# Stepwise edits to a nanobody against ribosomal protein uL11

The starting design is a 115-residue nanobody modelled against bacterial large ribosomal subunit protein uL11, which it meets mainly through its CDR2 and CDR3 loops. All structures and outcomes here are computed estimates that await experimental testing.

Target: MAKKVIKEVKLQIPAGKANPAPPVGPALGQAGVNIMGFCKEFNARTADQAGLIIPVVITVFEDRSFTFITKTPPAAVLLKKAAKVEKGSGEPNKTKVASVTRAQVQEIAETKMPDLNAANVESAMLMVEGTARSMGITIQD

Starting design: QLQLVESGGGLVQAGGSMRLSCAASRNVANYAVGWHRQAPGKQRELVAKIFMFFIDYADSVKGRFTISRDNTKNTVYLQMNSLKVEDTAVYYCAAEDKYTGEDYWGQGTQVTVSS

A model of the two together, with the target as the first chain:
């Protein structure tokens, strides 16, 4: 039988920290979904992103099975992280200019492609560059 | 389907170095790509994994192994230095699609460290 979607549940969950407590349990319990099964799968998939809040979209089917997708952190979060890595610790007493390389912009754009409404990598890069500019992060070639 | 092809394995003397490569059939920026190993009679264990700016290593290889990625070549590398006999294992490249959770595995490459 083709599975019919009956509900989408959107949550934001700390990586590796899903558990049956609110908001996960109440959100999934009304749909009849195996809450512990979701928590195990989510935690396994997100364990390597500790310290981040992960947006998740859970699709619930008529037979009470589910699938889910996890989204990457917002471009702003990724840009801040990239800019800190590029700065290093060589100039602790100077006003620091936050910057990222164009290669880092491309990597972020490629990673974000499933989350973006961009037709290609070049368009996704422009969106990421726009976010960087709005945050005061400069782009180095 | 994503295909992963490992290369660079072989025989090396203890204390030596070796670099493994994992070539992907397409871009893997949205994947967590890593190396696992399985020694005879033991369970497969994570060795190193890279996803964006996140890098994770098994305690047993920290300071000796380095994972890196070249997205222009769709390739992930494992540089293994100061090799020990206990590093002998079949090394597998694996990729997890972070969006869907689908896993892909290579065929494995044998690394043998002789004393």

Numbering is sequential along each chain and follows no antibody scheme. In CDR2, Phe51, Met52, Phe53 and Phe54 cover a target patch that includes Gln49, Leu78, Lys81 and Ile108. In CDR3, Lys98, Tyr99 and Thr100 form backbone hydrogen bonds with target Arg45 or Thr70. Binder Lys49 and Lys98 form salt bridges with target Asp48, as framework Arg69 does with target Glu107.

## Step 1: K98S

Serine replaces CDR3 Lys98, which pairs with target Asp48, rests against Arg45 and hydrogen-bonds to its backbone. The variant underperforms the starting design in silico and is dropped. It cannot be placed reliably, but serine is presumably too short to reach these partners.

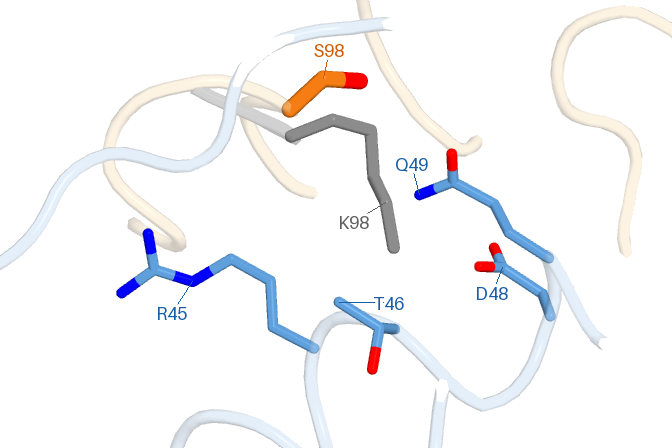
K98S laid onto the earlier design's pose, with the old side chain gray, the new one orange, and target Arg45, Thr46, Asp48 and Gln49 blue. These views use one predicted model apiece and draw its polar contacts as dashes; the description keeps to bonds found in a majority of the models.

## Step 2: E96M

CDR3 Glu96, which only grazes target Arg45, becomes methionine. The modelled interaction gets stronger, and this design becomes the running best. Met96 lies against that arginine, while binder Lys98 stops packing there and binder Lys49 loses its salt bridge. A flexible nonpolar chain may suit the arginine's hydrocarbon stem better than a carboxylate does.

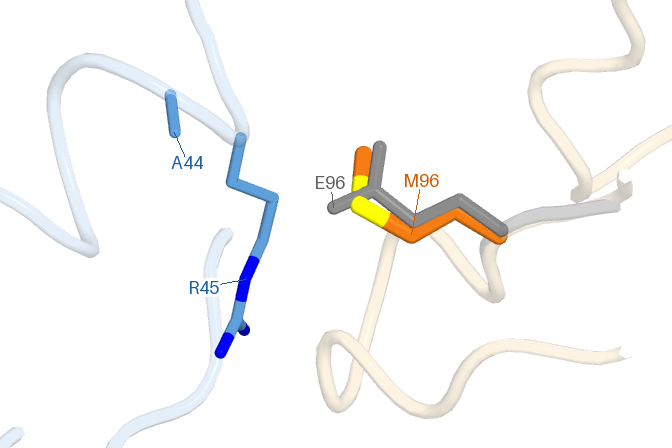
E96M beside target Ala44 and Arg45.

## Step 3: Y99R

Arginine replaces CDR3 Tyr99, which contacts target Ile69, Lys71 and Pro114. The edit is expected to enhance affinity and is carried forward. Arg99 keeps the backbone hydrogen bonds and the proline contact, and adds a salt bridge with target Asp115, the likely source of the gain.

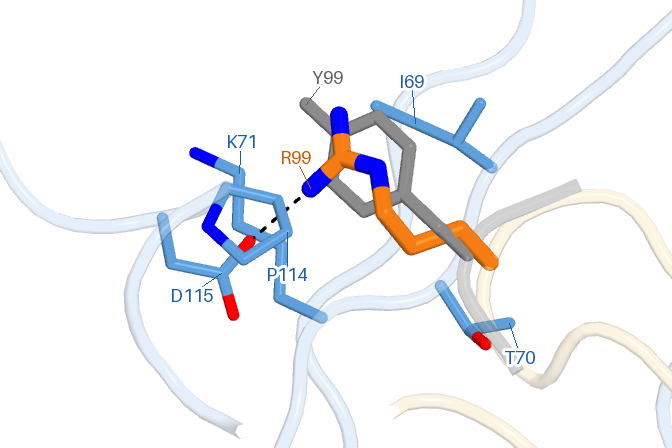
Y99R with target Ile69, Lys71, Pro114 and Asp115.

## Step 4: F51Y/R99A/G101P

These edits change binder Phe51, which touches target Gln49 and Thr111; Arg99, the partner of target Asp115; and Gly101, at the edge of target Arg45. The modelled interaction gets much weaker, so the running best stands. No dependable pose emerges. A lost charge, a stiffened CDR3 or the added hydroxyl could each contribute.

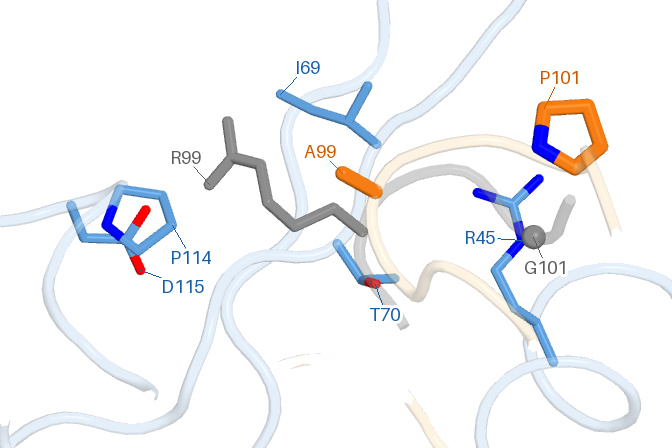
R99A and G101P with target Arg45, Thr70, Pro114 and Asp115.

## Step 5: K98S

Serine again replaces Lys98, now alongside binder Met96 and Arg99. Here the lysine engages target Asp48 and the Arg45 backbone. Predicted affinity falls sharply, and the edit is discarded. Ser98 retains only the backbone hydrogen bond to target Thr70, and binder Met52 loses target Ile108. The backbone contact apparently cannot make up for the missing charged side chain.

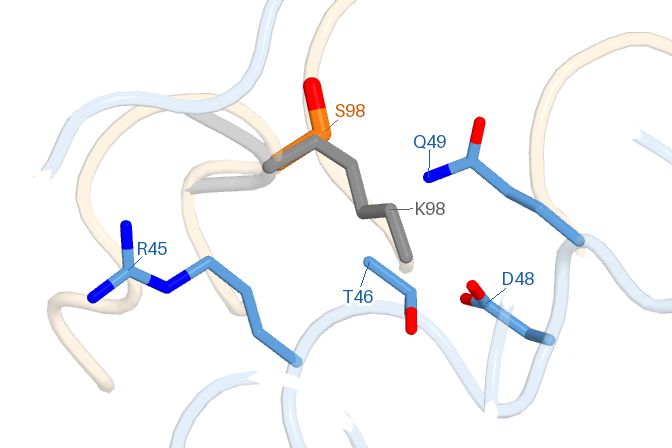
K98S near target Arg45, Thr46, Asp48 and Gln49.

## Step 6: K98Y

The same lysine, with its salt bridge to target Asp48, becomes tyrosine. In silico, this variant greatly underperforms the running best and is set aside. Its placement is uncertain, but the result suggests that bulk is no substitute for a flexible, positively charged chain.

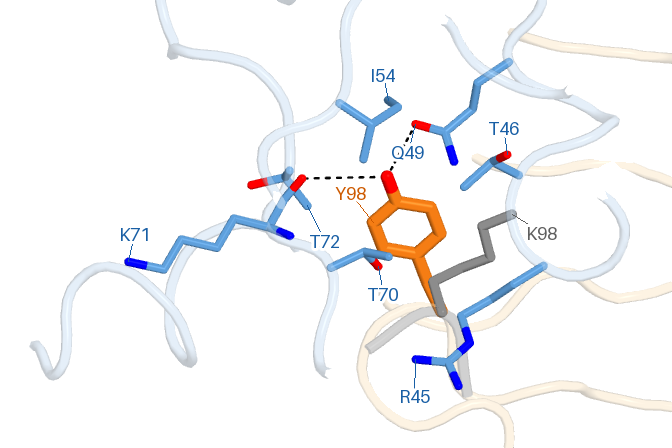
K98Y among target Arg45, Gln49, Ile54 and Thr70.

## Step 7: R99L

Leucine replaces binder Arg99, which reaches target Pro114 and Asp115. A large reduction in affinity is expected, so arginine stays. Leu99 preserves the backbone bonds and touches target Ile69, but gives up the proline contact and the salt bridge, which probably explains the loss.

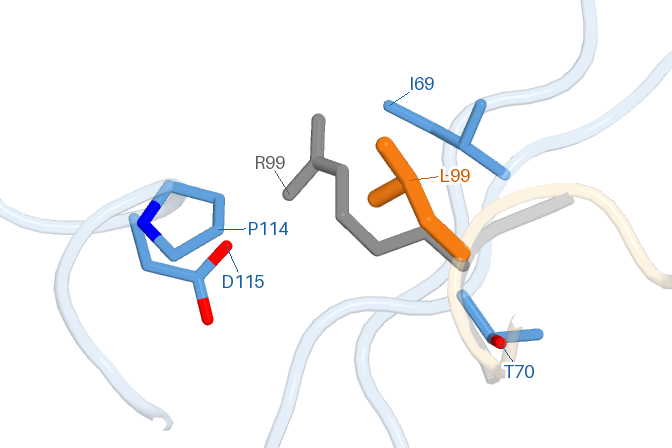
R99L with target Ile69, Thr70, Pro114 and Asp115.

## Step 8: N30G/M52L/D97L

Before these edits, CDR1 Asn30 brushes target Thr72, Thr111 and Pro114; CDR2 Met52 sits against target Leu78, Ile108 and Thr111; and CDR3 Asp97 has no stable partner. The combination outperforms the running best in silico, and all three edits are kept.

Binder Leu52 contacts target Leu78, Glu107 and Thr111, Gly30 remains peripheral, and Leu97 makes no lasting contact. Binder Arg69 regains its starting salt bridge with target Glu107, while binder Phe53 loses target Lys81. Leucine may fit this helical patch better, but no edit can be credited alone.

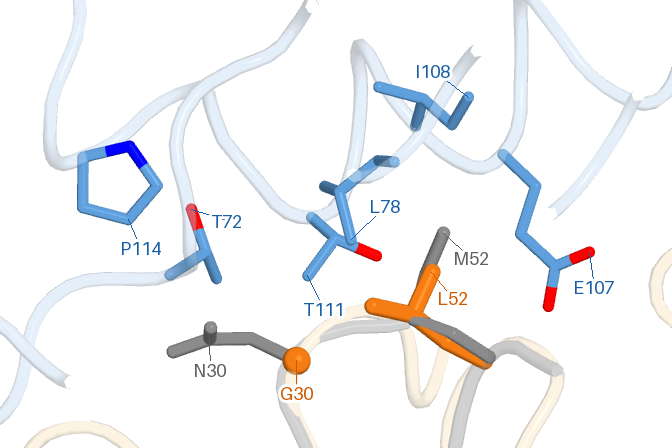
M52L and N30G with target Leu78, Glu107, Ile108 and Thr111.

## Step 9: L52R

Binder Leu52, seated on target Leu78, Glu107 and Thr111, becomes arginine. The modelled interaction gets far weaker, and leucine is retained. Arg52 hydrogen-bonds to target Gln49 but leaves Leu78. Binder Lys49 recovers its salt bridge, yet binder Phe51 and Arg99 lose target Thr111 and Pro114, respectively. A long charged chain seems to disrupt the nonpolar packing.

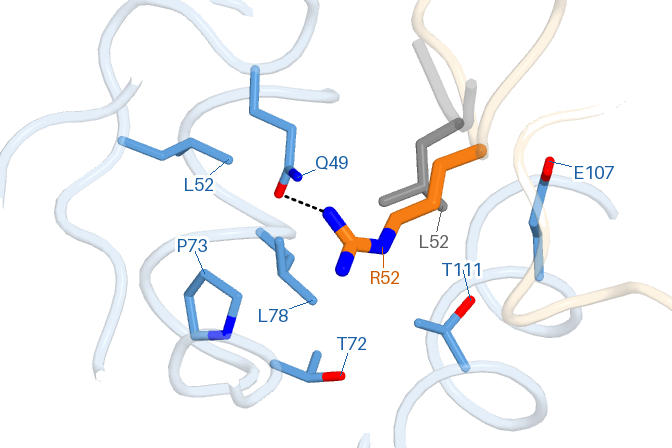
L52R with target Gln49, Leu78, Glu107 and Thr111.

## Step 10: A32L/L52F/F54Y

This step enlarges CDR1 Ala32, which skims target Asp48; binder Leu52, on the helical patch; and binder Phe54, which covers target Gln49, Leu52 and Lys81. The set is expected to reduce affinity greatly and is not adopted.

Leu32 meets target Asp48, Phe52 adds target Ile108, and CDR1 gains hydrogen bonds. However, Tyr54 keeps only target Lys81, and binder Lys49, Phe51 and Phe53 all lose packing. The combined bulk may unseat CDR2.

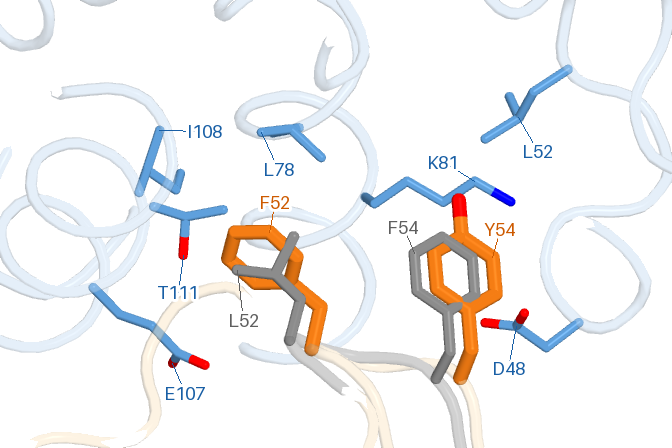
L52F and F54Y with target Leu52, Leu78, Lys81 and Ile108.

## Step 11: A29S

CDR1 Ala29, resting on target Glu110, becomes serine. Predicted affinity is essentially unchanged, and alanine stays. Ser29 keeps the contact and adds a hydrogen bond to the glutamate, which perhaps only repays the cost of displacing water.

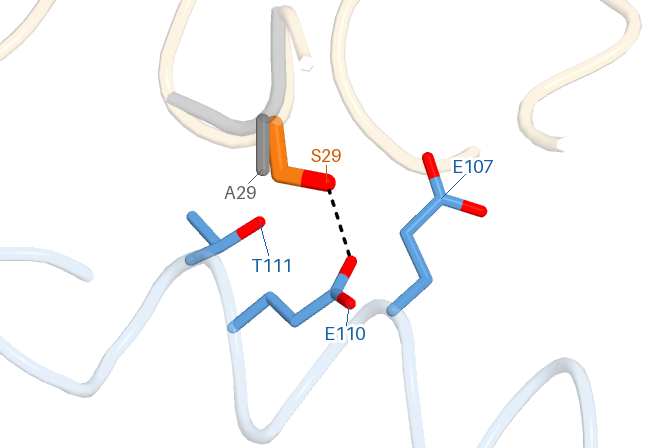
A29S beside target Glu107, Glu110 and Thr111.

## Step 12: K98H

Histidine replaces Lys98, the charged partner of target Asp48. The modelled interaction gets weaker, leaving the running best in place. His98 contacts target Arg45 and hydrogen-bonds to Asp48 and Gln49, but forms no salt bridge. Histidine is mostly neutral, so charge appears to matter more here than extra contacts.

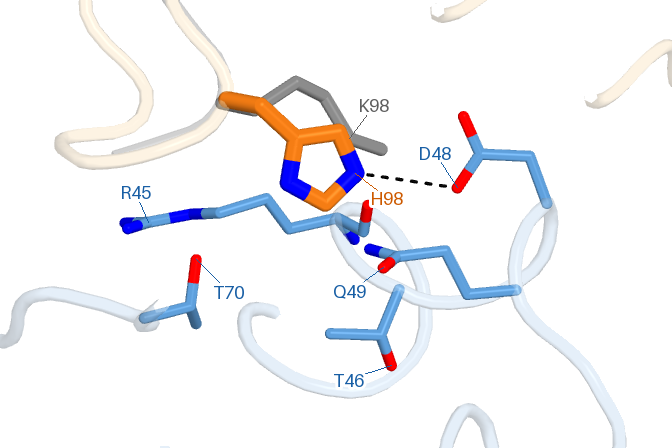
K98H with target Arg45, Asp48, Gln49 and Thr70.

## Step 13: D56T

CDR2 Asp56, which has no persistent target contact, becomes threonine. The variant outperforms the running best in silico and takes its place. Thr56 only brushes target Asp48, so contacts do not explain the gain. Removing a negative charge near that aspartate may ease repulsion.

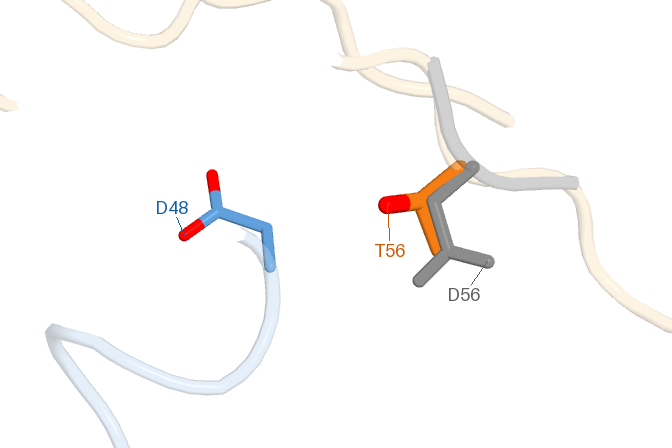
D56T near target Asp48.

## Step 14: G101E

Glutamate replaces CDR3 Gly101, which lightly touches target Arg45. Affinity is expected to drop steeply, so glycine remains. Glu101 forms a salt bridge with that arginine, and binder Lys49 pairs with target Asp48, but binder Met96 and Thr100 lose their hold on the arginine. The glutamate may displace more useful contacts, or the loop may need glycine's flexibility.

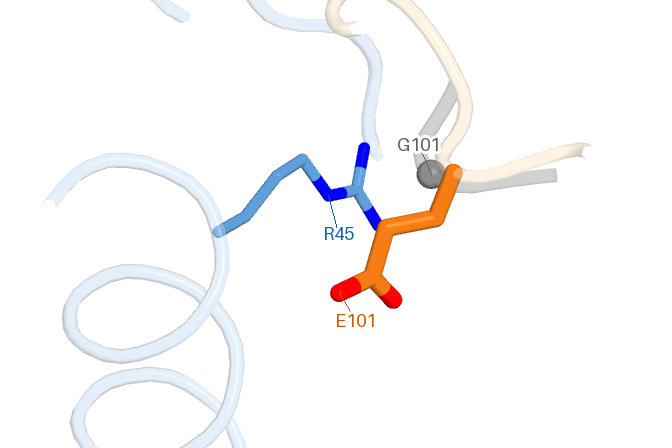
G101E beside target Arg45.

## Step 15: F54T/K98H/R99S

The edits replace binder Phe54, lying over target Gln49, Leu52 and Lys81, together with binder Lys98 and Arg99, paired with target Asp48 and Asp115. The variant underperforms by a wide margin in silico and is dropped. Its position on the target is unresolved. Removing a ring and positive charges together plausibly costs both packing and attraction.

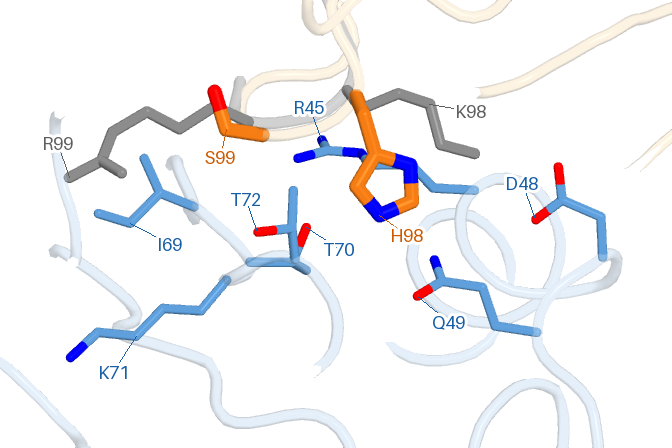
R99S and K98H with target Arg45, Asp48, Ile69 and Thr70.

## Step 16: R99H

Binder Arg99, touching target Ile69 and Pro114 and paired with Asp115, becomes histidine. This is expected to reduce affinity and is not kept. His99 preserves the packing and backbone bonds and adds a hydrogen bond to the target Thr70 backbone, leaving the missing salt bridge as the likeliest cause.

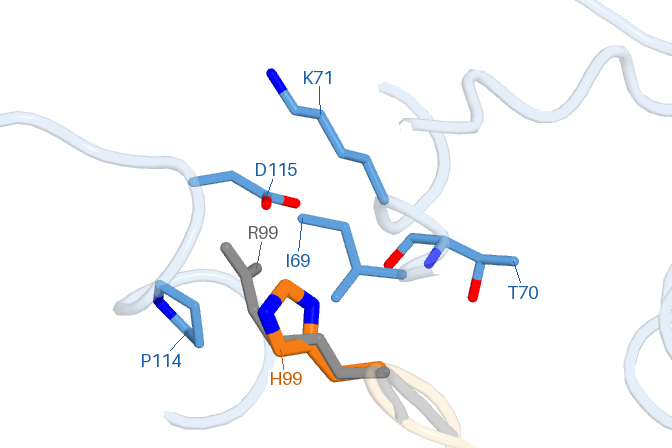
R99H with target Ile69, Thr70, Pro114 and Asp115.

## Step 17: F54I

Isoleucine replaces CDR2 Phe54, which spans target Gln49, Leu52 and Lys81. The modelled interaction gets weaker, and phenylalanine stays. Ile54 hardly reaches target Asp48, Gln49 and Leu52, suggesting that this surface needs the breadth of a ring as well as hydrophobicity.

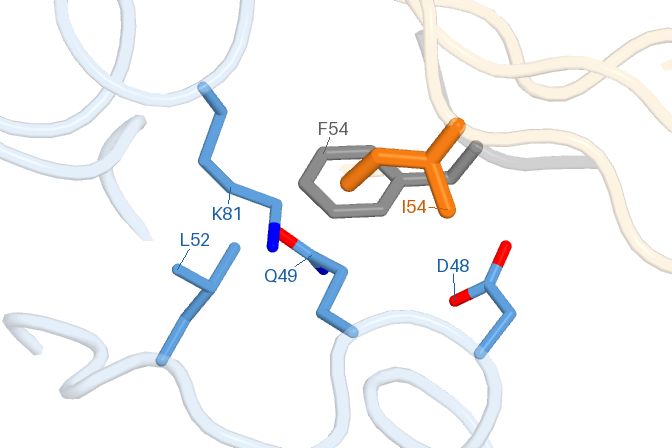
F54I with target Asp48, Gln49, Leu52 and Lys81.

## The resulting design and what the predictions favor

The overall best is the design from step 13, carrying N30G/M52L/D56T/E96M/D97L/Y99R. It far outperforms the starting design in silico, and its interface is predicted with confidence.

Final design: QLQLVESGGGLVQAGGSMRLSCAASRNVAGYAVGWHRQAPGKQRELVAKIFLFFITYADSVKGRFTISRDNTKNTVYLQMNSLKVEDTAVYYCAAMLKRTGEDYWGQGTQVTVSS

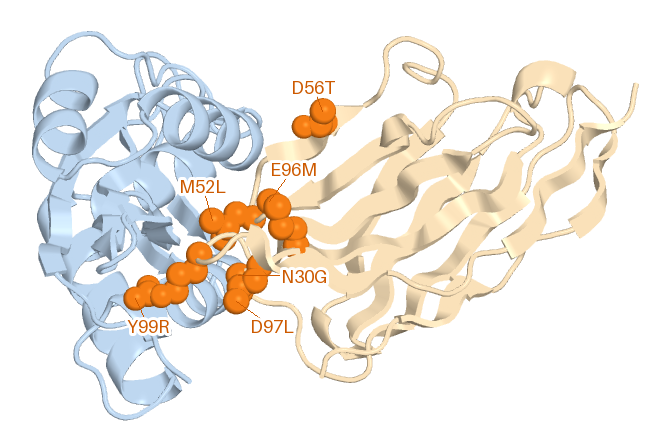
The final complex, with the target pale blue, the binder pale orange and side chains that differ from the start as orange spheres.

In CDR3, the predictions favor a backbone bonded to target Arg45 and Thr70 that presents long, positive side chains: Lys98 for target Asp48 and Arg99 for target Asp115. Beside target Arg45, they favor methionine at binder position 96 and glycine at 101. In CDR2, they favor a hydrophobic face, with leucine at 52 among phenylalanines at 51, 53 and 54, and neutral threonine over aspartate at 56.

They argue against uncharged replacements at binder positions 98 and 99, arginine at 52, a smaller side chain at 54, and enlarging several neighboring side chains at once. On this target, a new hydrogen bond or salt bridge is seldom predicted to pay if it disturbs the surrounding contacts.